Scientist: The target is a DUF4242 domain-containing protein, or possibly one domain of it, from a Candidatus Bathyarchaeota archaeon.

Target sequence: MPRYLVNSAILESGQNPKTCAEGAAKMLSHGKIKDIEAKACYCCTGENRVAFLIDGPSQDAVLEIVQEQLDIPVASIMEAEEVMQPQEAS

Starting minibinder, 84 residues: SKDRYFIFNLIPKAEGEKPLLIRIRIDENGKRYLSLVRLGSEEPEEITFSEAYKIVAEIPEIDIEFYDLSEEEADEIVEKFMKQ

Where is the site?

Colleague: It spans two target helices and nearby loops, with nonpolar M27, I33 and L70 alongside charged K26, E64, E68 and D71. Every structure and binding outcome here is computed from a model of the interface, not measured.

Scientist: Each round mutates the best binder so far, the working design. First is F66→H on the binder's fourth strand, where phenylalanine rests against target I33. Keep or toss?

Colleague: Keep; predicted binding improves. Histidine still meets I33 and adds a hydrogen bond to target Q69, which may outweigh binder I64 losing touch with target K26.

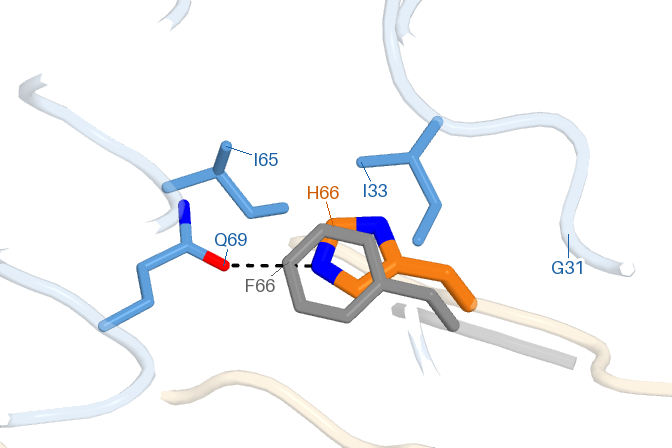
F66→H near target I33 and Q69, with the old side chain gray, the new one orange and target residues blue. Each close-up shows one of several predicted models, with close polar atoms joined by dashes; the text counts only contacts that most of the models share.

Scientist: Binder I22, on the second strand, touches target M27. How does I22→L compare with the working design?

Colleague: It is predicted to bind far worse, with no reliable placement on the target. Leucine is just as greasy but branches differently, so shape may matter here.

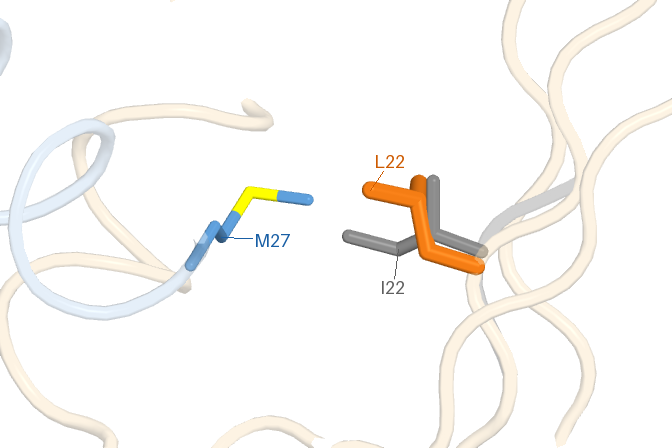
I22→L laid onto the earlier design's pose, beside target M27.

Scientist: Binder R32, on the third strand, hydrogen-bonds to the backbone of target Q67 and E68, and lies against E68 and D71, forming salt bridges with both. What would you expect from R32→K?

Colleague: Probably stronger binding in the model, so it joins the working design. Lysine keeps everything except the E68 salt bridge. The contacts don't explain the gain.

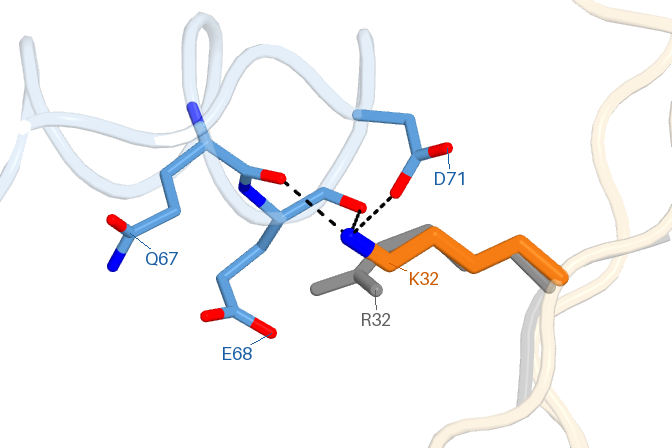
R32→K with target Q67, E68 and D71.

Scientist: Next are E58→F, where the binder's first helix grazes target K26, and H66→Q, where histidine meets target I33 and Q69. Should we avoid this pair?

Colleague: Yes, predicted binding drops sharply. Both positions keep their contacts, but binder I22, I62 and I64 lose target M27, K26 and I33, respectively. Binder K54 gains target T19, and binder V56 a backbone hydrogen bond to K26. The interface seems to shift, and either mutation could be responsible.

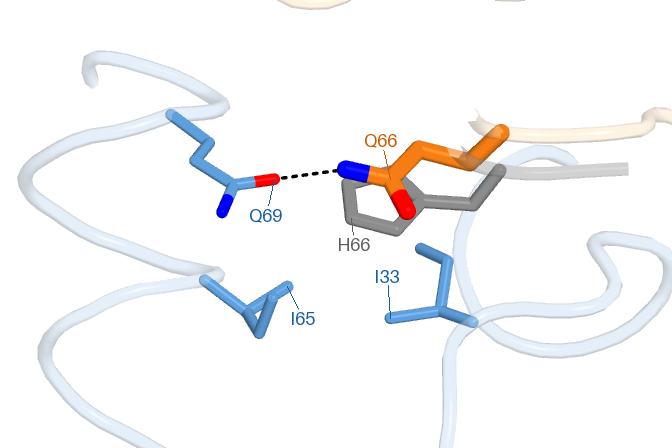
H66→Q with target I33, I65 and Q69.

Scientist: Binder I62, on the fourth strand, leans on target K26. Would I62→E hurt?

Colleague: Yes, it's predicted to hurt badly, leaving no dependable pose. Glutamate might seem a natural partner for lysine, but this position probably needs nonpolar contact with the lysine's carbon chain.

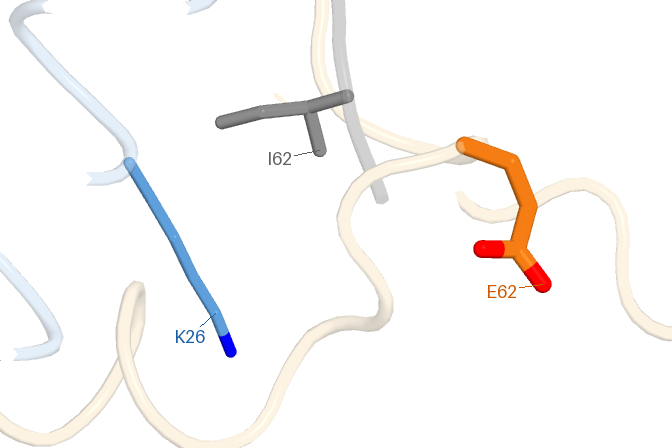
I62→E beside target K26.

Scientist: Binder Y53, on the first helix, sits against target C20, G23, A24 and M27 and hydrogen-bonds to L70's backbone. Is Y53→I a downgrade when paired with I62→S, at the K26 contact?

Colleague: Yes, a large predicted downgrade, without a credible pose. Losing the broad ring or the nonpolar contact at 62 could each account for it.

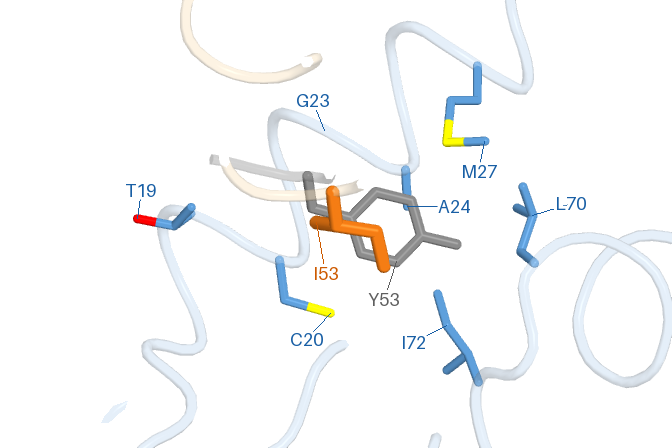
Y53→I among target C20, G23, A24, M27 and L70.

Scientist: Y53→Q replaces that same ring, while H66→F restores the original residue where histidine meets target I33 and Q69. Keep or toss?

Colleague: Toss; modelled binding is much worse, and the placement is uncertain. Flexible, polar glutamine probably covers the patch poorly, though reversing the earlier gain at 66 may contribute.

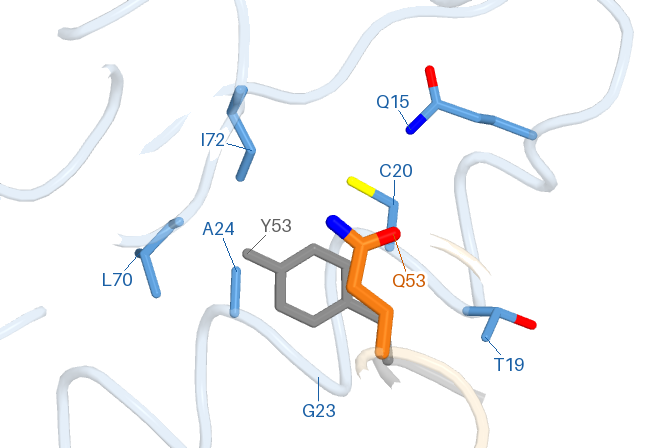
Y53→Q near target C20, G23, A24 and L70.

Scientist: Binder F49, also on the first helix, covers target L70 and D71. How does F49→L compare?

Colleague: Its predicted binding is far weaker, with no convincing pose. Leucine may lack the reach and flat face of an aromatic ring.

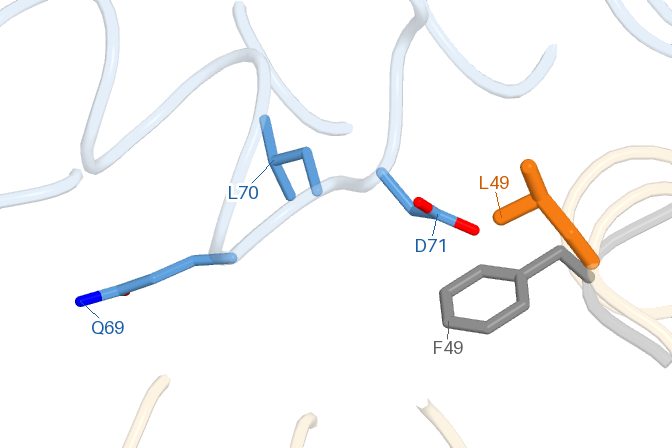
F49→L near target Q69, L70 and D71.

Scientist: Y53→F alters the ring over target C20, G23, A24 and M27 that bonds to L70's backbone. It comes with D68→E, at a fourth-strand position with no lasting target contact. What do you expect?

Colleague: The prediction is stronger binding, and both mutations carry forward. F53 gives up the hydrogen bond but keeps the other contacts and nestles against target L70 and I72. Binder K54 reaches target T19, while binder E68 stays clear of the target. A better nonpolar fit is plausible, but neither mutation is tested alone.

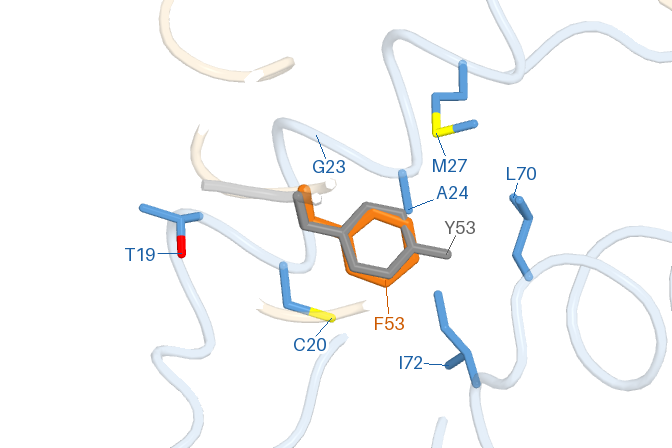
Y53→F among target C20, G23, A24, M27, L70 and I72.

Scientist: Should we avoid F53→A, in that nonpolar patch, together with H66→Y, at the contact with target I33 and Q69?

Colleague: Yes, predicted binding collapses and no clear pose emerges. Alanine probably leaves a cavity, and tyrosine may crowd position 66; their effects can't be separated.

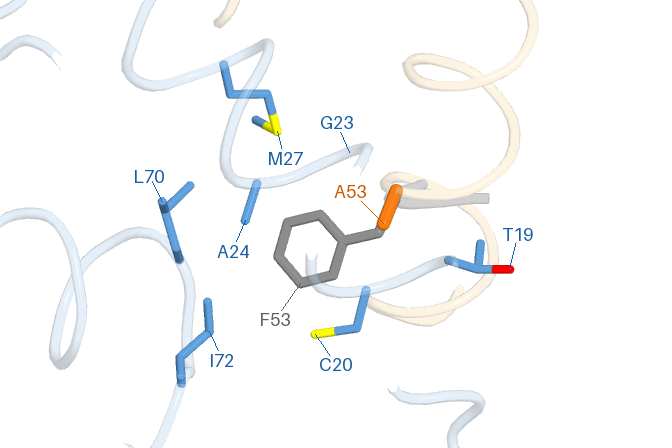
F53→A among target C20, G23, A24, M27, L70 and I72.

Scientist: Binder I64, on the fourth strand, touches target M27 and I33. Would I64→K hurt?

Colleague: Yes, severely, the model predicts. Lysine finds no stable partner, and binder F8 loses target I65 and L70 while binder I22 loses M27. New contacts, including binder I26 with target Q69 and binder I62 with M27, don't compensate. A charge seems unsuited to this greasy surface.

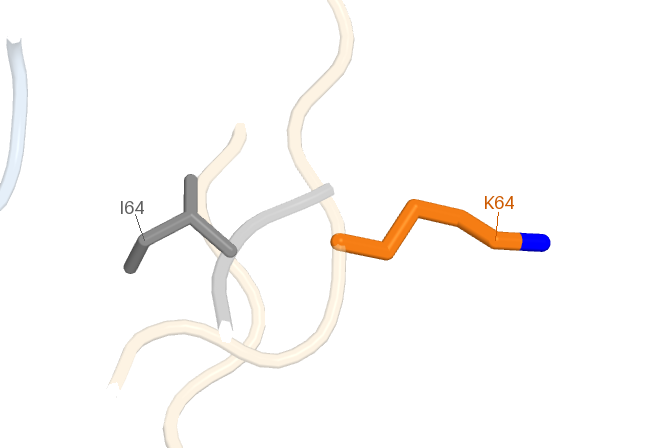
I64→K, with the old binder laid onto the new pose and no target residue close enough to draw.

Scientist: I22→M changes a contact with target M27, and S50→D a first-helix residue that brushes target Q15. Is that a downgrade?

Colleague: No, essentially a lateral move in predicted binding, so the working design stays. M22 only skims M27, while D50 settles against Q15. The changes may offset each other, or both may matter little.

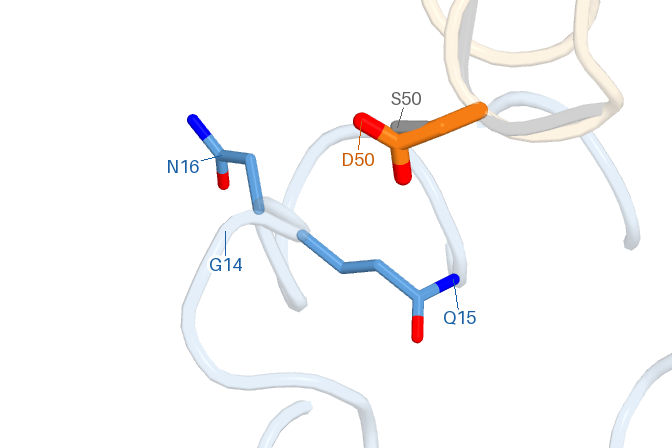
S50→D near target G14, Q15 and N16.

Scientist: Binder F6, on the first strand, rests on target Q69, and binder V56, on the first helix, on target G23, K26 and M27. F6→M with V56→K: keep or toss?

Colleague: Toss; expected binding falls steeply, with no trustworthy pose. A long, positive side chain beside K26 could bring crowding and repulsion, but losing the ring at 6 may also matter.

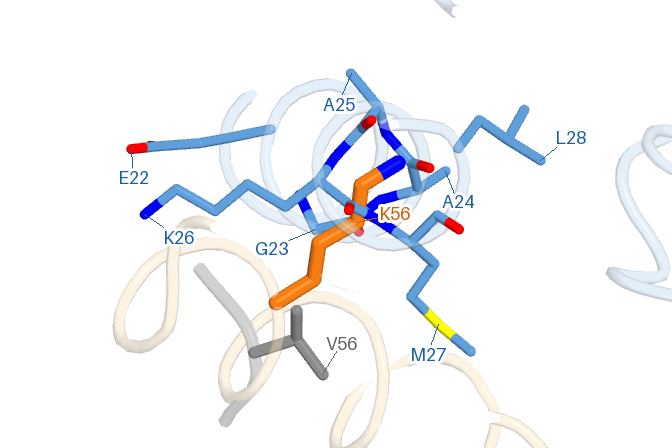
V56→K laid onto the earlier design's pose, near target G23, K26 and M27.

Scientist: Back to binder F49, over target L70 and D71. How does F49→Y compare?

Colleague: It is predicted to bind comparably and isn't adopted. Tyrosine keeps those contacts and reaches target Q69, hydrogen-bonding to its backbone. Given the leucine result, the ring seems to matter more than an extra bond.

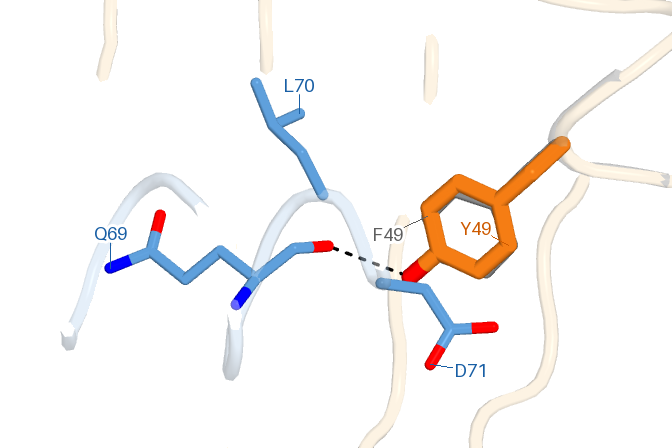
F49→Y with target Q69, L70 and D71.

Scientist: Binder F8, on the first strand, now contacts target M27, I65 and L70. What would F8→P do?

Colleague: Probably weaken binding drastically; the model can't place it with confidence. Proline removes the large ring and lacks the backbone NH used in strand pairing, so both interface and fold may suffer.

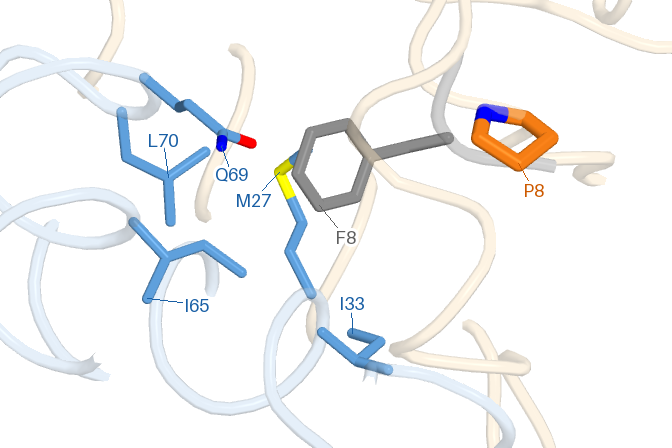
F8→P laid onto the earlier design's pose, near target M27, I65 and L70.

Scientist: Binder R4, on the same strand, forms a salt bridge with target E64. Should we avoid R4→H?

Colleague: Yes, predicted binding drops. Shorter, mostly neutral histidine loses the bridge, a likely cause. Binder E68 pairs with target K34 but also approaches the like-charged target E64, and binder F8 loses target I65.

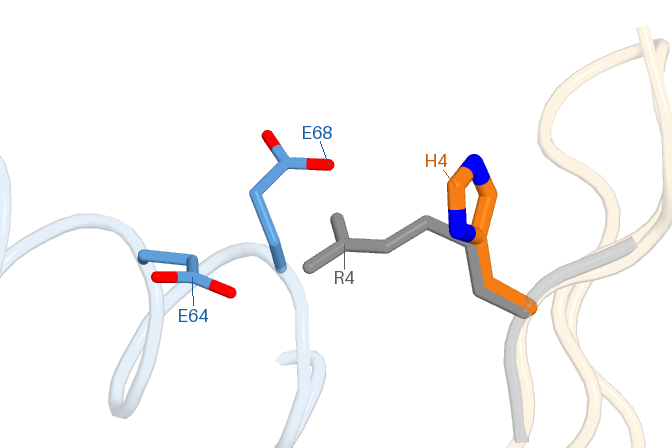
R4→H near target E64 and E68.

Scientist: F8→E replaces the ring against target M27, I65 and L70. With it comes K32→R, where the binder's lysine engages target Q67, E68 and D71. Would they hurt?

Colleague: Yes, the predicted loss is large. Arginine regains its salt bridge to target E68, but glutamate at 8 makes no lasting contact, and binder I22, I62 and I64 lose target M27, K26 and I33, respectively, despite some new contacts nearby. Charge in a nonpolar patch is the likelier problem, though the reversal at 32 may add to it.

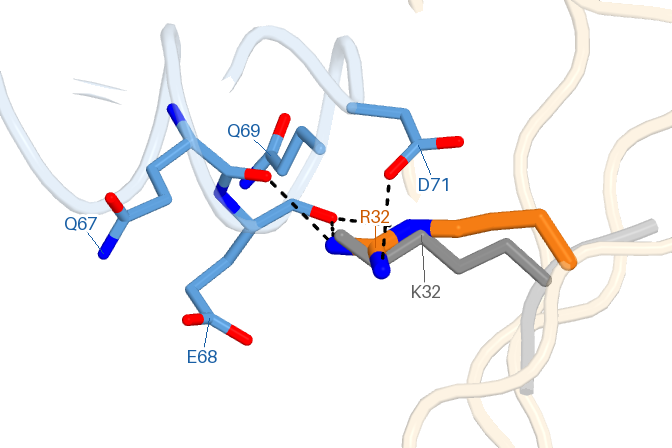
K32→R with target Q67, E68, Q69 and D71.

Scientist: Which design comes out best overall?

Colleague: The one carrying F66→H, R32→K, Y53→F and D68→E. It has a confidently modelled interface and is predicted to bind far better than the start.

Final sequence: SKDRYFIFNLIPKAEGEKPLLIRIRIDENGKKYLSLVRLGSEEPEEITFSEAFKIVAEIPEIDIEHYELSEEEADEIVEKFMKQ

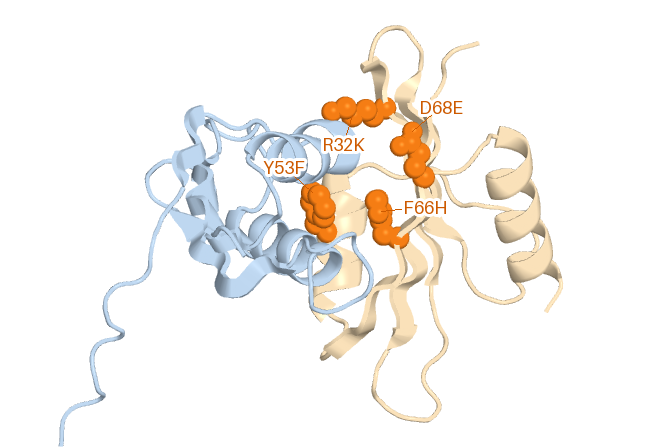
The final complex, with the target pale blue, the binder pale orange and side chains that differ from the start as orange spheres.

Scientist: So what does this target want from a binder?

Colleague: The predictions favor a nonpolar center, with binder F8 and F53 against target M27 and L70, and phenylalanine or tyrosine at binder position 49 over L70 and D71. Binder I22, I62 and I64 support it around target K26, M27 and I33, probably along with V56. For polar contacts, they favor binder R4 facing target E64, binder K32 facing target D71, and binder H66 bonding to target Q69.

They argue against shrinking those rings, putting proline at binder position 8, or placing charges at 62 and 64, and probably at 8 and 56. Even leucine for isoleucine at 22 is disfavored, and an added hydrogen bond or salt bridge doesn't by itself ensure better predicted binding.